User: The target is Xanthomonas glucokinase: MTAPSKPVLVADIGGTNARFALADVDASVPLLDDTSREFAVVDFGSLGEAARYYLDQIGVQATQGVFAVAGRVDGDEARITNHPWVISRSRTASMLGFSSLHLINDFAAQAMAISLLRPQST

The starting design is an 87-residue minibinder: MSRRRLRRFRRLQARLAIAVAFGPSPNRDEMYEELNRRLNEADDEPDPRRRLAKGLRIAAEYMRRFPEVFSEGEAREMERLAEEAER

Predicted starting complex, target first:
Amino acid sequence: MTAPSKPVLVADIGGTNARFALADVDASVPLLDDTSREFAVVDFGSLGEAARYYLDQIGVQATQGVFAVAGRVDGDEARITNHPWVISRSRTASMLGFSSLHLINDFAAQAMAISLLRPQST
Amino acid sequence: MSRRRLRRFRRLQARLAIAVAFGPSPNRDEMYEELNRRLNEADDEPDPRRRLAKGLRIAAEYMRRFPEVFSEGEAREMERLAEEAER
Repeated sequence: MTAPSKPVLVADIGGTNARFALADVDASVPLLDDTSREFAVVDFGSLGEAARYYLDQIGVQATQGVFAVAGRVDGDEARITNHPWVISRSRTASMLGFSSLHLINDFAAQAMAISLLRPQST
Repeated sequence: MSRRRLRRFRRLQARLAIAVAFGPSPNRDEMYEELNRRLNEADDEPDPRRRLAKGLRIAAEYMRRFPEVFSEGEAREMERLAEEAER
């Protein structure tokens, strides 16, 4: 077995919540499920601040990431549906000290999560 | 329902994002750009049920491009979710 590569920061970013986890891209099961944490977007001024907080909390250094965003991804920018964040790939990578950051549409993950979970009545 | 289904879906979505961004493909950068373009086009669908289903079908297509990561059964599961979304 080769040594594990550096962990990769994985994120799923919606208008209300940001979910972060780590992955080892060289592992047969890359996603490290026990590293998953969820934060309220309102608690942070930017996606980069939220990601830095997560990495500090988990105590892991990462230099690469892929962030799935609930919204349109056009070049260096992504816009989250129903939230004022405009995410710059390059600015976020610079803030985190990442050598590589990918922004990708979340494959309808946010809409599917709503569809699969029914709100409780109150 | 559906916390188990949601966890499974989120894991599939995360594994696909990882594969597209970092997977062992010689044309990964081209695939990444193509994927975002196609998802932006799917986002232009005005009907929210059809829009969701289009995104899920695109995901299934890209899972099949990584047969060392995803089984055909996993890709078909994504397509089944797309069918459910349209109902």

Where do they meet?

Model: Binder helix 1 lies across hydrophobic target strands bearing V8, V10, V66 and I104. Helix 2 makes polar contacts around target R72 and N105, while helices 3 and 4 reach target M112. All structures and outcomes here are computed, not measured, with binding changes reflecting how a prediction model scores each interface.

User: What do the binder mutations F22R and L35N do?

Model: Predicted binding is greatly reduced. In the parent, the best design so far, F22 nestles among target V8, V25 and V66, and L35 covers target I104 and F107. Polar replacements probably suit these surfaces poorly, but the mutant cannot be placed reliably, and neither mutation can be blamed alone.

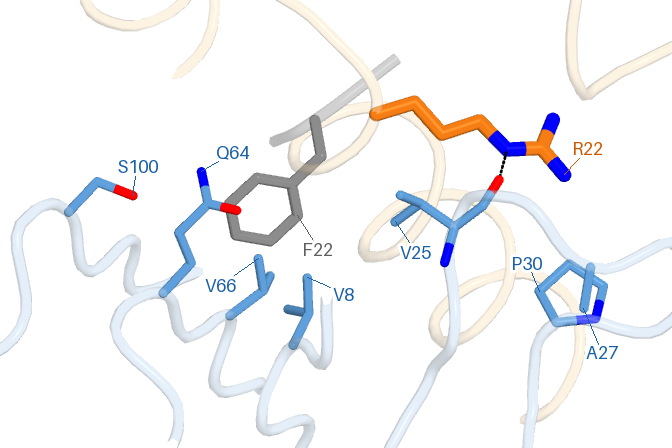
F22R near target V8, V25 and V66, with the old side chain gray, the new one orange and target residues blue. Throughout, dashed lines are the polar contacts of just the one model drawn; only those that persist from model to model count as bonds in the text.

User: And L6I with V20I?

Model: Predicted binding is essentially unchanged. I6 keeps target A113 and L117 but loses L116, while position 20 trades target I104 for F107. Both stay hydrophobic, which may explain the tolerance. Neutral mutants like this are not carried forward.

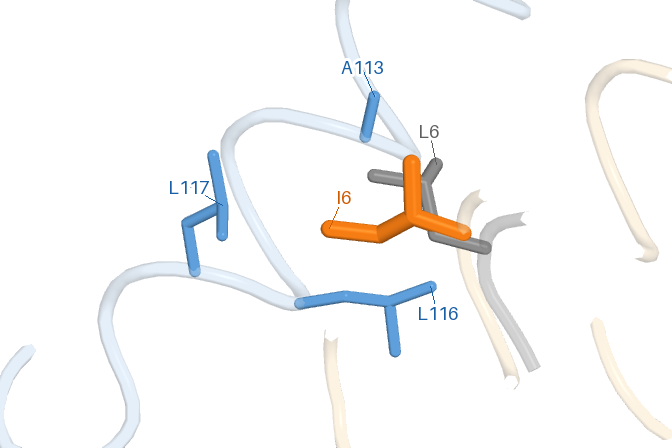
L6I beside target A113, L116 and L117.

User: What about L16M and I18V?

Model: The score is about level with the parent's. Methionine preserves the contact with target F107. The shorter V18 only grazes target V10 and A23, but binder A17 gains target V66, possibly compensating.

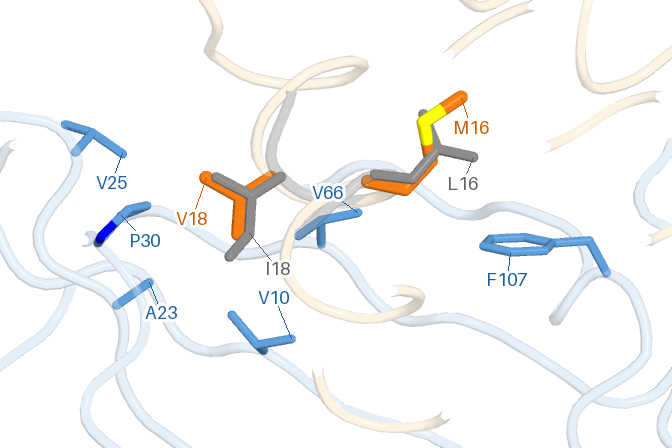
I18V and L16M with target V10, A23 and F107.

User: How do A14V and N36S fare?

Model: The predicted effect is negative. N36 hydrogen-bonds to the backbone of target L103 and N105, and serine, probably too short, loses both bonds. That is a plausible cause, although position 14 also moves from target L31 to V10.

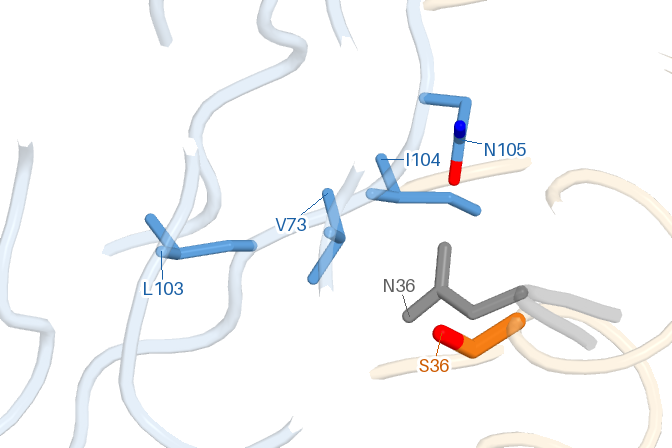
N36S near target V73, L103 and N105.

User: R5A together with L35K?

Model: Predicted binding holds about steady. A5 gives up target L116, and K35 loses target F107 and merely brushes I104. Neither original side chain seems essential.

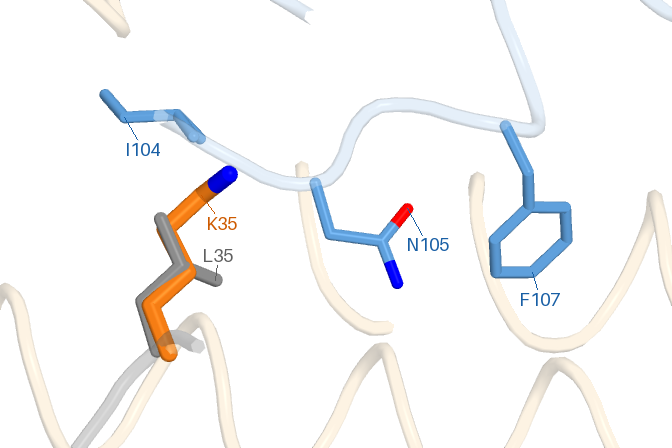
L35K beside target I104, N105 and F107.

User: What happens with L35V and L56F?

Model: The predicted effect is neutral. Valine retains target I104 and F107. On helix 3, the larger F56 reaches target A108 as well as M112, without evident benefit to the mutant.

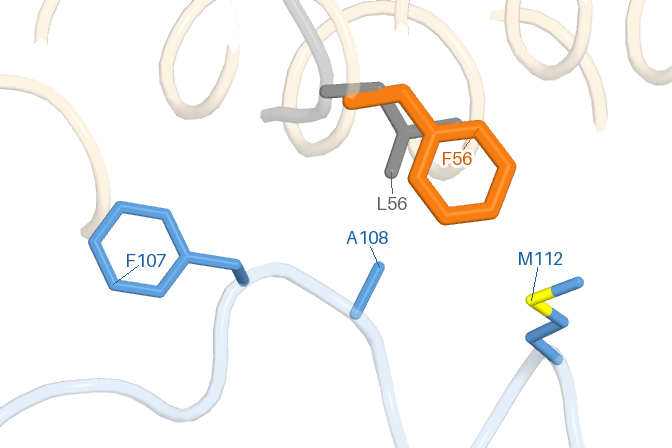
L56F with target F107, A108 and M112.

User: And F9I with L39H?

Model: This mutant roughly ties the parent by the score. The binder shifts, with position 9 moving from target A109 and M112 to F107 and A108. H39 keeps target N105 but loses F107. A new hydrogen bond from binder Q13 to the target F107 backbone may offset the losses.

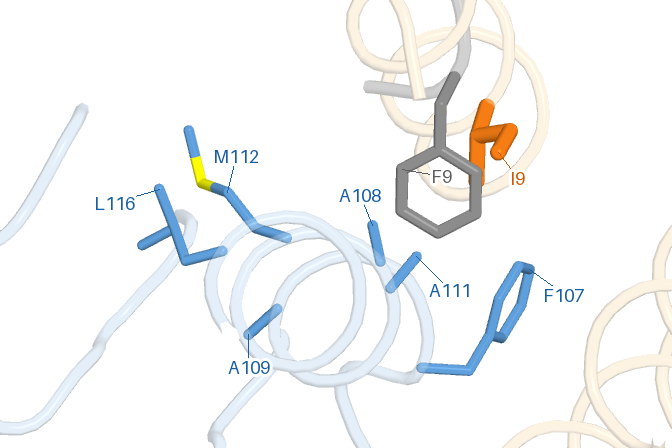
F9I among target F107, A108, A109 and M112.

User: What do L16P and A21G do?

Model: They sharply reduce predicted binding. The parent's L16 touches target F107, and its A21 sits against target V66 and H102. The mutant has no dependable placement. Proline lacks a backbone hydrogen-bond donor and glycine adds flexibility, so either could unsettle helix 1.

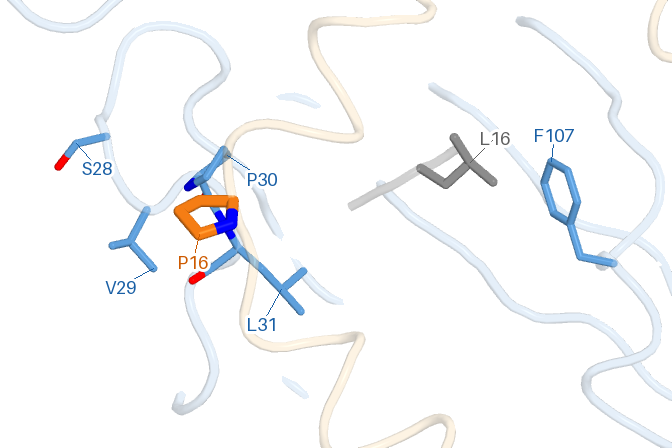
L16P, overlaid on the parent's pose, with target P30, L31 and F107.

User: How about L6Q and L81I?

Model: There is little change in predicted binding. Q6 leaves target A113, L116 and L117 for M112, which position 81 on helix 4 no longer reaches. Those leucine contacts appear dispensable.

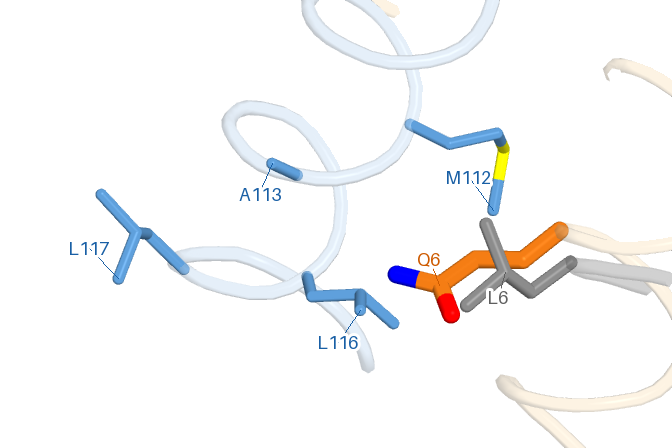
L6Q near target M112, A113, L116 and L117.

User: Y32R with L56S?

Model: Predicted binding is improved, and this mutant becomes the parent. Y32 lies against target H102 and L103, bonding to the latter's backbone. R32 instead hydrogen-bonds to target H102 and rests along H102 and I104, a suitable setting for a long chain with a polar tip. S56 lets go of target M112. The binder also shifts, its N40 gaining a hydrogen bond to target N105. Either mutation could drive the gain.

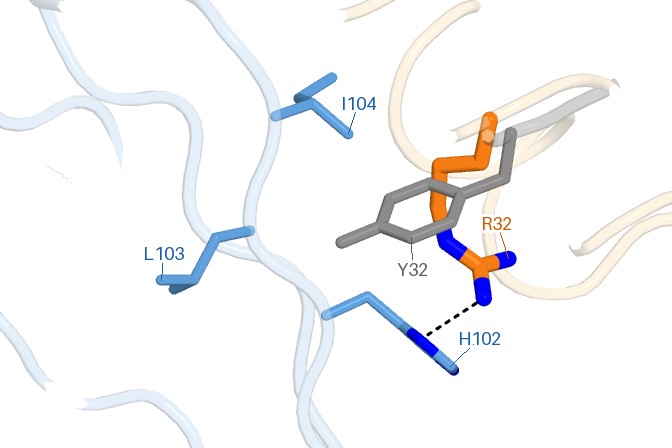
Y32R beside target H102, L103 and I104.

User: On that parent, what do R10W and A59W do?

Model: They leave predicted binding about unchanged. R10 forms a salt bridge with target D12 but sits near the positive target R19. Tryptophan touches both and target L31, perhaps removing attraction and repulsion in similar measure. W59 loses alanine's contact with target F107.

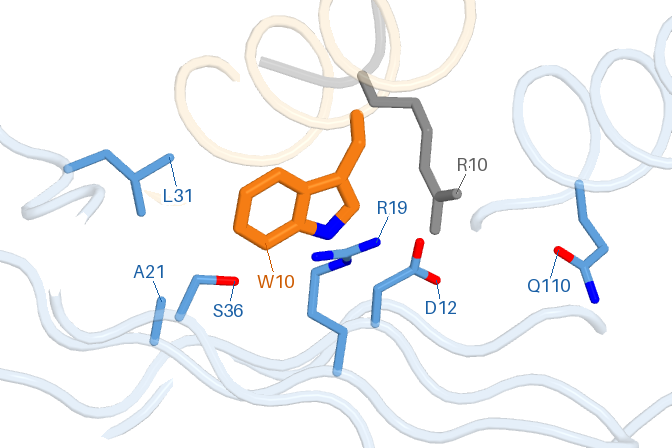
R10W with target D12, R19 and L31.

User: And L16I with I18F?

Model: The mutant is far inferior by the score. I16 still meets target F107, while F18 leaves target V10 and L31 for V8, A23 and V25. The ring may be too bulky for isoleucine's niche, or the beta-branched I16 may strain the helix.

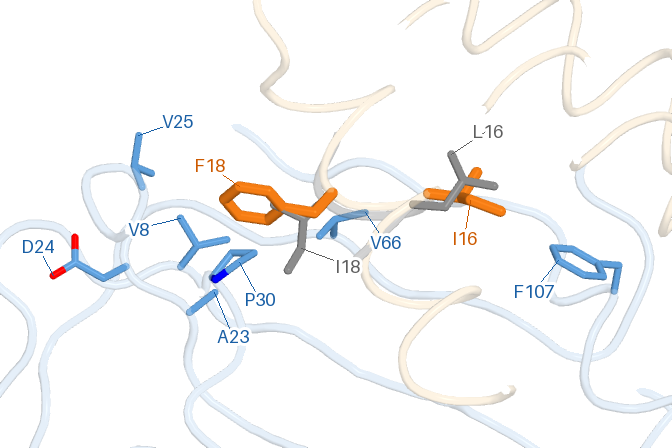
I18F and L16I with target V8, A23, V25 and F107.

User: What about F9L and A14L?

Model: The predicted effect is positive, so both mutations join the parent. F9 has no stable target contact by this stage, and L9 just skims target A108 and A111. L14 keeps target L31 and adds V10. Fuller coverage of that hydrophobic patch is a likely explanation, though A14L is not tested alone.

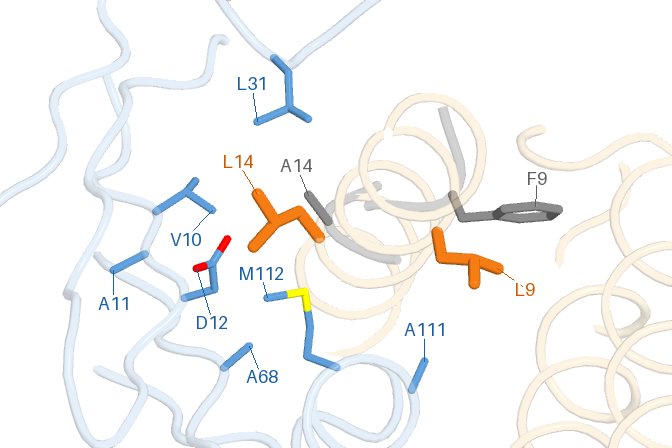
A14L and F9L with target V10, L31 and A111.

User: L35I combined with L39H?

Model: Predicted binding is reduced by a wide margin. Position 35 loses its light touch on target I104. H39 still meets target N105 and F107, but hydrogen bonds from binder N40 to target N105 and binder R51 to target Q110 disappear. Since L39H is tolerated alongside F9I earlier, the cost may depend on this pose or on L35I.

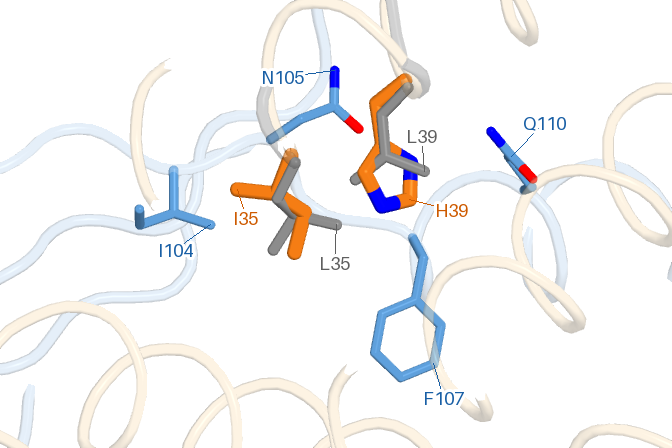
L39H and L35I near target I104, N105, F107 and Q110.

User: How do R10L and R32L fare?

Model: By the score, they are inferior to the parent. L10 leaves target R19 for A109 and M112. L32 retains contact with target H102 and I104 but cannot hydrogen-bond to the histidine. That loss may matter, as may the rearranged helix 1 contacts.

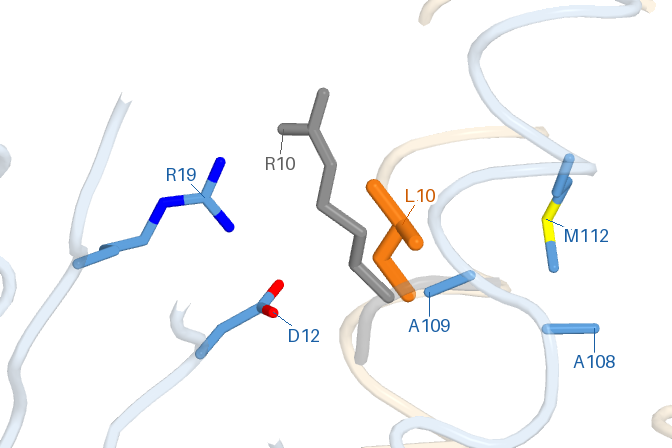
R10L with target R19, A109 and M112.

User: And L6F with D43Q?

Model: The pair has a negative predicted effect. F6 touches target A111 and M112 just as leucine does. D43 hydrogen-bonds to target N105 and Q110, whereas glutamine keeps only the first. The carboxylate may bridge these amides better, though a cost from F6 cannot be excluded.

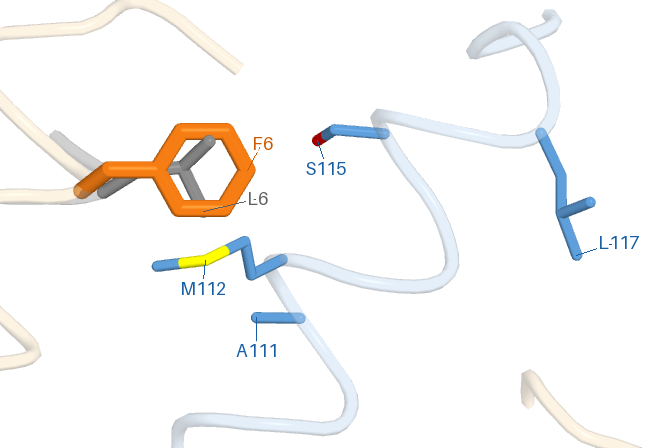
L6F beside target A111 and M112.

User: Which design is best overall?

Model: The one carrying F9L, A14L, Y32R and L56S, with predicted binding greatly improved over the start: MSRRRLRRLRRLQLRLAIAVAFGPSPNRDEMREELNRRLNEADDEPDPRRRLAKGSRIAAEYMRRFPEVFSEGEAREMERLAEEAER

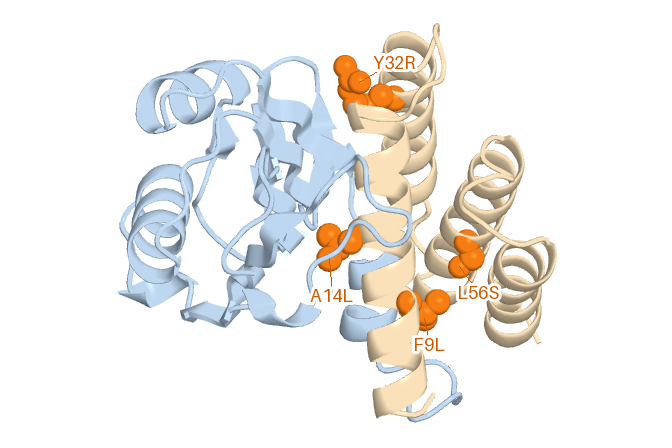
The final complex, with the target pale blue, the binder pale orange and the mutated side chains as orange spheres.

User: What does this target want from a binder?

Model: The predictions favor a hydrophobic face on helix 1 and a polar network on helix 2, though paired mutations leave individual roles uncertain.

On helix 1, they favor aliphatic L14 and I18 over target V10 and L31, small A21 against target V66 and H102, and aromatic F22 among target V8, V25 and V66.

On helix 2, they favor a long hydrogen-bonding residue at 32 for target H102, N36 for the target L103 and N105 backbone, and leucine at 39 against target F107. Binder N40 bonds to target D74 and N105, binder D43 bridges target N105 and Q110, and binder D44 pairs with target R72.

Binder positions 5, 9, 56 and 81 look more forgiving. The predictions argue against proline or glycine within helix 1, a ring at 18, a charge at 22, and mutations that cost helix 2 its hydrogen bonds at 32, 36, 40 or 43 without replacing them.